# Reading a nanobody interface, mutant by mutant

The starting design was a nanobody that rested its CDR3 loop against a largely helical patch of its target, the succinate dehydrogenase flavin-adding protein (antitoxin of CptAB) from Alphaproteobacteria.

Target sequence: MLNPQQNVTAMPQFDAPGFIEPAIDENEPIKIRRKRLKFRSWHRGIKEADILLGHFADGHLDGLDDGQLDRYENLLREPDIRIVAWITKDTPVPEYLQNDVMDMLQALDYLKIIK

Starting nanobody: EVQLQASGGGFVQPGGSLRLSCAASGYTFSINAVGWFRQAPGKEREFVSAINWGTGVRTYYADSVKGRFTISRDNSKNTVYLQMNSLRAEDTATYYCAPALSPLLARYPEFVRYWGQGTQVTVSS

Predicted starting complex, target first:
Amino acid sequence: MLNPQQNVTAMPQFDAPGFIEPAIDENEPIKIRRKRLKFRSWHRGIKEADILLGHFADGHLDGLDDGQLDRYENLLREPDIRIVAWITKDTPVPEYLQNDVMDMLQALDYLKIIK
Amino acid sequence: EVQLQASGGGFVQPGGSLRLSCAASGYTFSINAVGWFRQAPGKEREFVSAINWGTGVRTYYADSVKGRFTISRDNSKNTVYLQMNSLRAEDTATYYCAPALSPLLARYPEFVRYWGQGTQVTVSS
């Protein structure tokens, strides 16, 4: 008995309308988005990620435009150990993450504030 | 959890040499680097040298020790060494070794999760 594949490209998600998983809200006011991303930057799973991303956010996030914030927020979805290894150049950055925001992170100029 | 133990300190005359050891015990596969730091009385801790634990040996030195100190490792013994030559009075300090996720991060004391006991190096004038 074959289980025919539905044409799923047109099917809506069945998820209950009132229970939406957190996702990028394209209409979120930029000041609120920056505060949210700063919070996510400081609350990682490892100390090294907290320090790198938190200081980057404090030093740079207010100067990022919407496209840069998109690239940053997408990076924050990656595992912390990989993020740290990319920023420190311990592993090669994958092509889809090679962008201006990664260049800013790899500059490490925001670490000069740490004593 | 990784535990690093520095040893090999002692009393030495100016121009002399000492070899410090940093032995790792416990859970080691979560670190990629070891950093050496030192602290003289009344001064802040400062970076001395770092080495990666992975493939392709990469070493880093503070300018004040470059050419005089050599960092190395023996992976079979889970030990990092700091060979200190041409010692000067200003090298007198307590020396600490500390783990890091990256040799670049080992340069910054803020990334040190734990400070163990150090080993005293005293260079008498």

The binder's Leu101, Leu104, Leu105, Tyr108 and Phe111 covered a surface formed by target Glu48, Ile51, Leu52, Val84, Thr88 and Leu111. Binder Ser102, Glu110 and Arg113 added polar links. Numbering runs sequentially along each chain, not by an antibody scheme.

All structures here were predicted, and the binding outcomes were computed from them, not measured. Each mutant was made from the best nanobody so far, called the template, and compared with it.

## 1. Positions 101, 102, 104 and 105

The first mutant had arginine in place of Leu101, lysine in place of Leu104, and histidines in place of Ser102 and Leu105. The originals had touched target Glu48, Leu52, Val84, Thr88 and Asp90.

Computed binding went down sharply, and no reliable pose emerged. Charged and polar groups probably suited this patch poorly, since burying them means stripping away water.

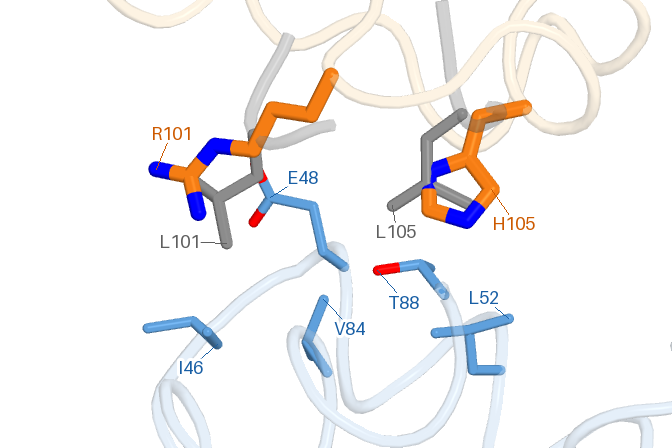
Arginine at 101 and histidine at 105 near target Glu48, Val84 and Thr88, with old side chains gray, new ones orange and target residues blue. In every panel, a dashed line is a polar contact in that particular model; a bond that most other predictions lack is treated as absent in the text.

## 2. Positions 102, 105, 111 and 113

Leucine came in place of Ser102, phenylalanine of Leu105, tyrosine of Phe111 and glycine of Arg113. The serine had hydrogen-bonded to target Asp90, and the others had all met target Glu48.

Computed binding went far down, leaving the binder's position uncertain. Lost polar links and crowding by larger side chains were both plausible causes.

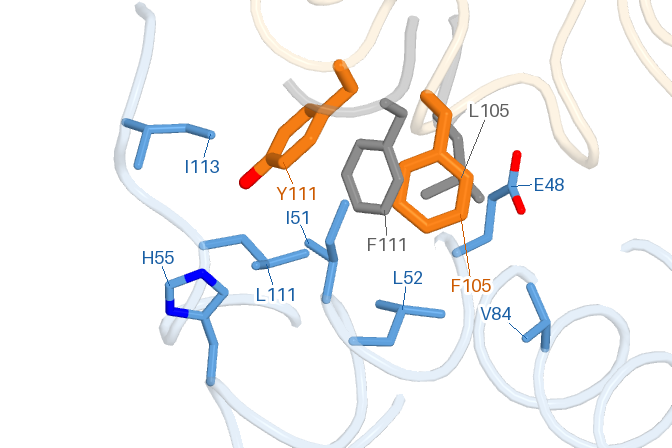
Tyrosine at 111 and phenylalanine at 105 beside target Glu48, Ile51 and Leu52.

## 3. Positions 101, 104, 108 and 113

This mutant carried glutamates in place of Leu101, Tyr108 and Arg113, and alanine in place of Leu104. Leu101 and Arg113 had contacted target Glu48, while Leu104 and Tyr108 lay against target Thr88 and Leu111, respectively.

A steep drop in computed binding followed. With no trustworthy pose, repulsion between the new acids and target Glu48 was only a reasonable guess.

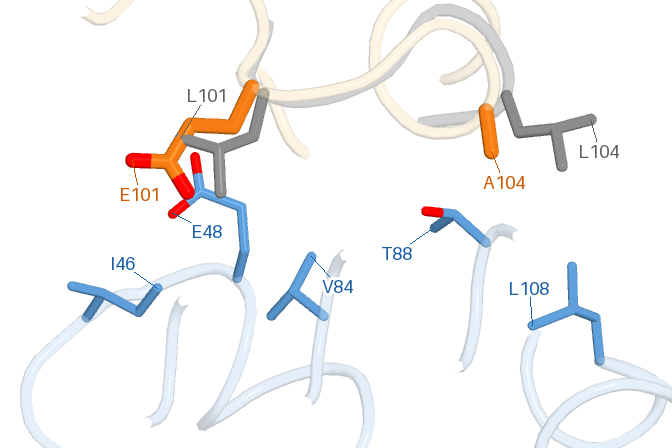
Glutamate at 101 and alanine at 104, overlaid on the template's pose near target Glu48, Val84 and Thr88.

## 4. Positions 102 and 111

Valine stood in place of Ser102, the partner of target Asp90, and leucine in place of Phe111, whose ring had nestled among target Glu48, Ile51, Leu52 and Leu111.

Computed binding went down heavily, and the fit was unresolved. Valine lacks serine's hydroxyl and leucine offers less surface than phenylalanine, so either could have been responsible.

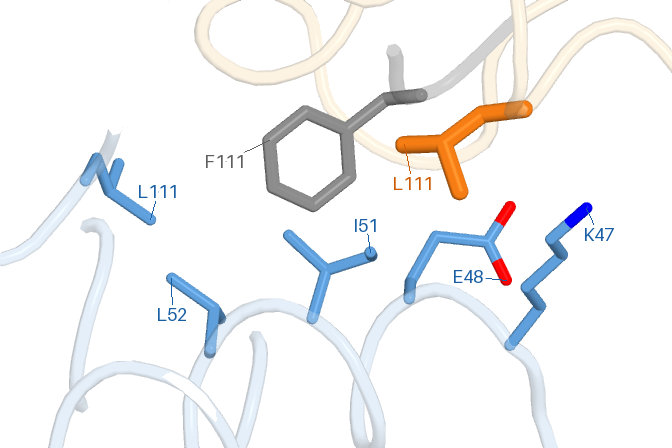
Leucine at 111 among target Glu48, Ile51, Leu52 and Leu111.

## 5. Position 111

The only mutation was tyrosine in place of Phe111, adding a hydroxyl to the ring that lay against target Ile51, Leu52 and Leu111.

That alone sent computed binding far down, with no dependable pose. The site probably lacked room or a hydrogen-bond partner for the hydroxyl. This mutation could also have sufficed to sink mutant 2.

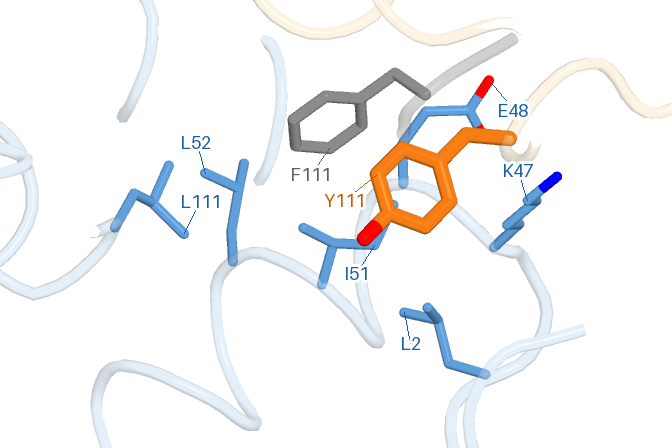
Tyrosine at 111 with target Glu48, Ile51, Leu52 and Leu111.

## 6. Positions 58, 105, 108 and 110

Aspartate went in place of Arg58, tyrosine of Leu105, leucine of Tyr108 and isoleucine of Glu110. Arg58, in CDR2, had grazed target Lys89. Leu105 and Tyr108 had leaned on target Leu52 and Leu111, respectively, and Glu110 had a backbone hydrogen bond to target Lys47.

Computed binding fell a long way. The new contacts could not be established, but exchanging the leucine and tyrosine may have spoiled the packing.

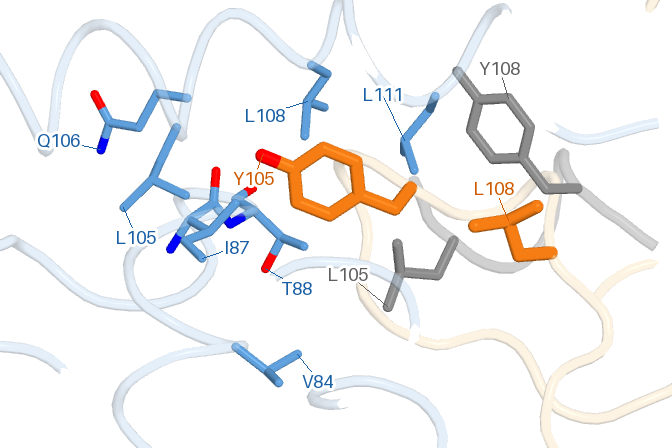
Tyrosine at 105 and leucine at 108, overlaid on the template's pose near target Val84, Thr88 and Leu111.

## 7. Positions 103 and 111

Leucines appeared in place of Pro103, which had brushed target Asp90, and Phe111, the ring against target Ile51 and Leu52.

The pair brought computed binding down markedly and left no clear pose. Losing the ring, as in mutant 4, was the likelier cause, though neither mutant isolated it.

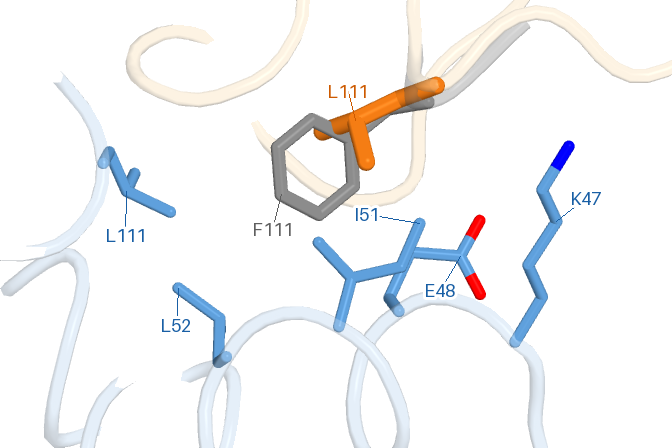
Leucine at 111, overlaid on the template's pose beside target Ile51, Leu52 and Leu111.

## 8. Positions 101, 104, 111 and 112

Here phenylalanine was in place of Leu101, methionine of Leu104, arginine of Phe111 and alanine of Val112. The leucines had covered target Val84 and Thr88, Phe111 had met target Leu52 and its neighbors, and Val112 had just reached target Lys47.

Computed binding went down by a wide margin, without a convincing pose. A charge in Phe111's mostly nonpolar site was one suspect among several.

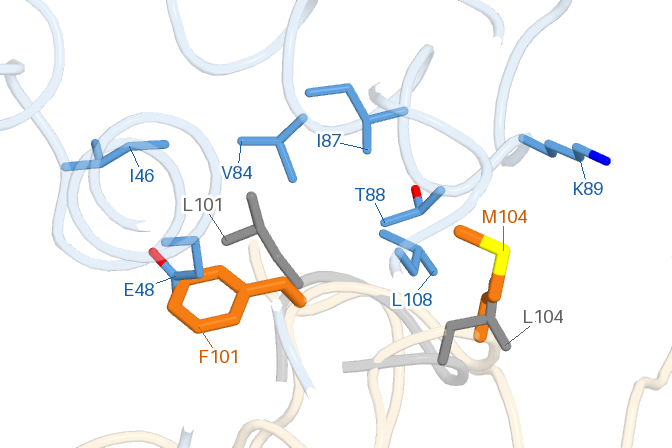
Phenylalanine at 101 and methionine at 104, overlaid on the template's pose near target Glu48, Val84 and Thr88.

## 9. Positions 102 and 113

The mutations were isoleucine in place of Ser102, which had bonded to target Asp90, and asparagine in place of Arg113, which had formed a salt bridge with target Glu48.

Computed binding dropped steeply, and the pose became doubtful. Isoleucine has no hydroxyl and asparagine no charge, so both links were probably lost.

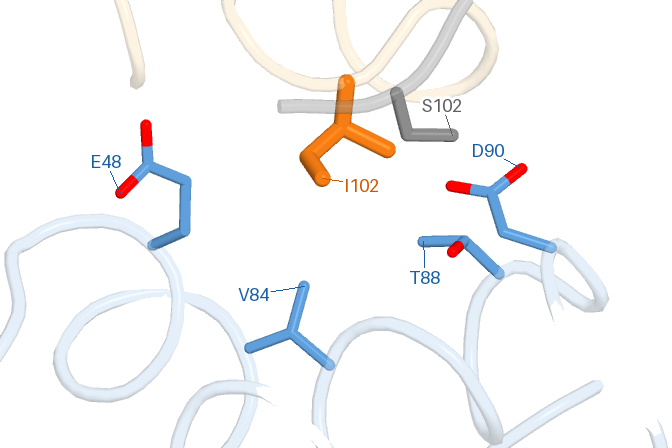
Isoleucine at 102 near target Thr88 and Asp90.

## 10. Positions 102 and 108

Proline was put in place of Ser102, beside target Thr88 and Asp90, and asparagine in place of Tyr108, which had rested on target Leu111.

The result was a large fall in computed binding and no settled arrangement. Proline may have strained the loop while removing a hydrogen bond, and asparagine would cover a leucine poorly.

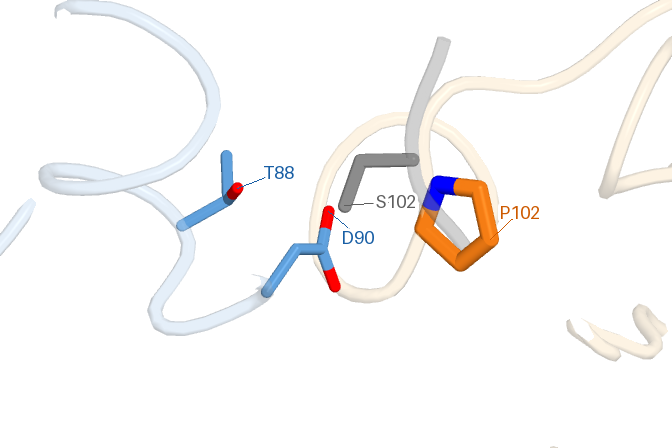
Proline at 102, overlaid on the template's pose by target Thr88 and Asp90.

## 11. Positions 58 and 103

This mutant had valine in place of Arg58 and alanine in place of Pro103. The originals had only skimmed target Lys89 and Asp90, respectively.

Computed binding went up, and both mutations entered the template. Neither new residue kept a consistent hold on the target, so contacts did not explain the gain.

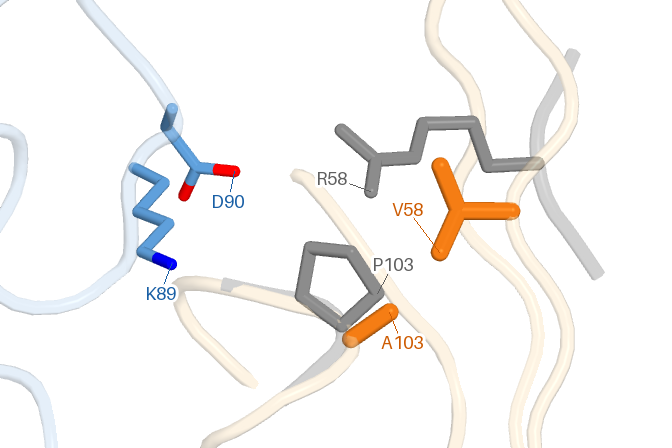
Valine at 58 and alanine at 103 with target Lys89 and Asp90.

## 12. Position 109

Leucine came in place of Pro109, a CDR3 residue with no lasting target contact.

Up went computed binding, and this mutant became the template. Leu109 lay against target Lys115 and shared a backbone-to-backbone hydrogen bond with it, while binder Tyr108 gained contact with target Ile114. Proline restricts the backbone and lacks an amide hydrogen, so its removal plausibly let the two chains pair.

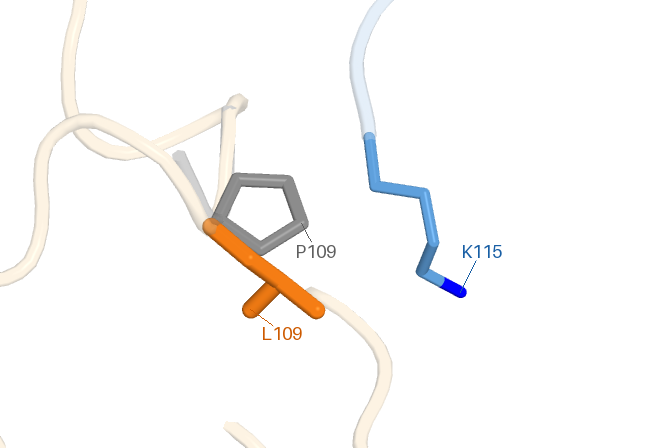
Leucine at 109 beside target Lys115.

## 13. Positions 104, 105, 108 and 112

Tryptophan stood in place of Leu104, serine of Leu105, and glutamines of Tyr108 and Val112. In this template, Leu104 had touched target Leu108; Leu105, target Glu48, Leu52 and Thr88; and Tyr108, target Leu111, Ile114 and Lys115. Val112 had grazed target Lys47.

Computed binding went down drastically, with no secure pose. Polar residues at 105 and 108 may have weakened the packing, or tryptophan may have been too bulky.

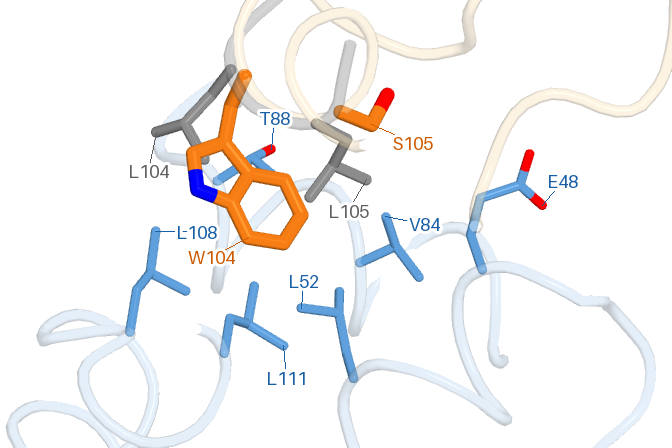
Tryptophan at 104 and serine at 105, overlaid on the template's pose near target Leu52, Thr88 and Leu108.

## 14. Positions 29, 58, 100 and 104

Serine went in place of Phe29 in CDR1, arginine of Val58, leucine of Ala100 and proline of Leu104. Only Leu104 had made a steady contact, with target Leu108.

Computed binding went up, and all four mutations were carried forward. The restored Arg58 formed a salt bridge with target Asp90, and Pro104 sat against target Thr88. Ser29 and Leu100 made no persistent contact. Binder Ser102 gained a hydrogen bond to target Thr88, while binder Glu110 lost one to target His55. The bridge and a stiffer loop may both have helped, but no mutation was isolated.

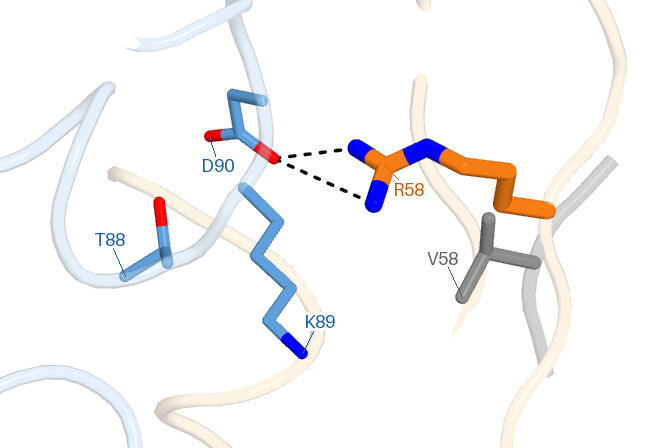
Arginine at 58 near target Thr88, Lys89 and Asp90.

## 15. Positions 108 and 111

Asparagine was put in place of Tyr108, which had covered target Leu111 and Ile114, and tryptophan in place of Phe111, still beside target Ile51 and Leu52.

Computed binding sank far below the template's, and the pose was uncertain. The larger ring may have overfilled its site, though asparagine at 108 had also accompanied the fall in mutant 10.

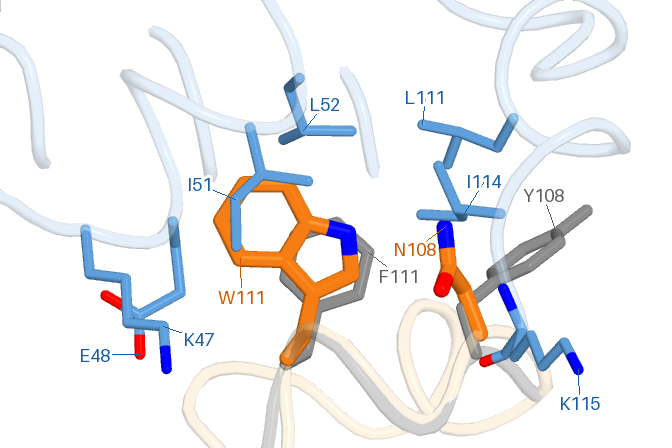
Tryptophan at 111 and asparagine at 108, overlaid on the template's pose near target Ile51, Leu111 and Ile114.

## 16. Positions 108 and 113

This mutant carried tryptophan in place of Tyr108, the neighbor of target Leu111 and Ile114, and proline in place of Arg113, the partner of target Glu48.

Together they took computed binding far down. No pose could be trusted, but the lost charge, a constrained backbone or the larger ring could each have contributed.

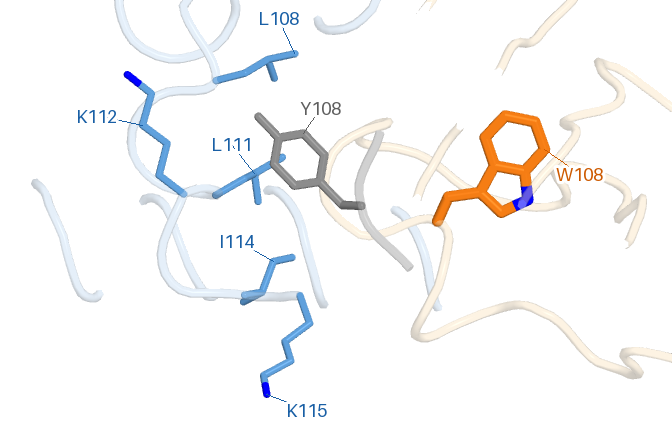
Tryptophan at 108, overlaid on the template's pose by target Leu111, Ile114 and Lys115.

## What this target wants from a binder

The best design was mutant 14: EVQLQASGGGFVQPGGSLRLSCAASGYTSSINAVGWFRQAPGKEREFVSAINWGTGVRTYYADSVKGRFTISRDNSKNTVYLQMNSLRAEDTATYYCAPLLSAPLARYLEFVRYWGQGTQVTVSS

It differed from the start by Ser29, Leu100, Ala103, Pro104 and Leu109, and its computed binding was far higher. In its confidently predicted interface, target Lys115 also formed a salt bridge with the binder's framework Glu44 and a backbone hydrogen bond with binder Glu110.

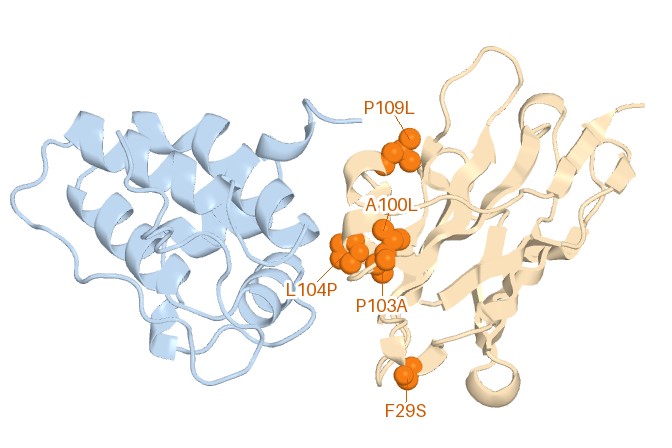
The final complex, with the target pale blue, the binder pale orange and side chains that differ from the start as orange spheres.

The predictions favored a hydrophobic binder core of Leu101, Leu105, Tyr108 and Phe111. The evidence was firmest for Phe111, where even an added hydroxyl was costly; the others changed only in combinations. Around that core, they favored a small hydroxyl-bearing residue at 102 for target Thr88 and Asp90, and arginines at 58 and 113 facing target Asp90 and Glu48. Proline was accommodated at 104, whereas 109 did better as leucine, its backbone paired with target Lys115.

They argued against combinations that put charges or polar groups into the core, resized its rings, or removed Ser102 or Arg113. Predicted gains came from keeping that center intact and adjusting its edges.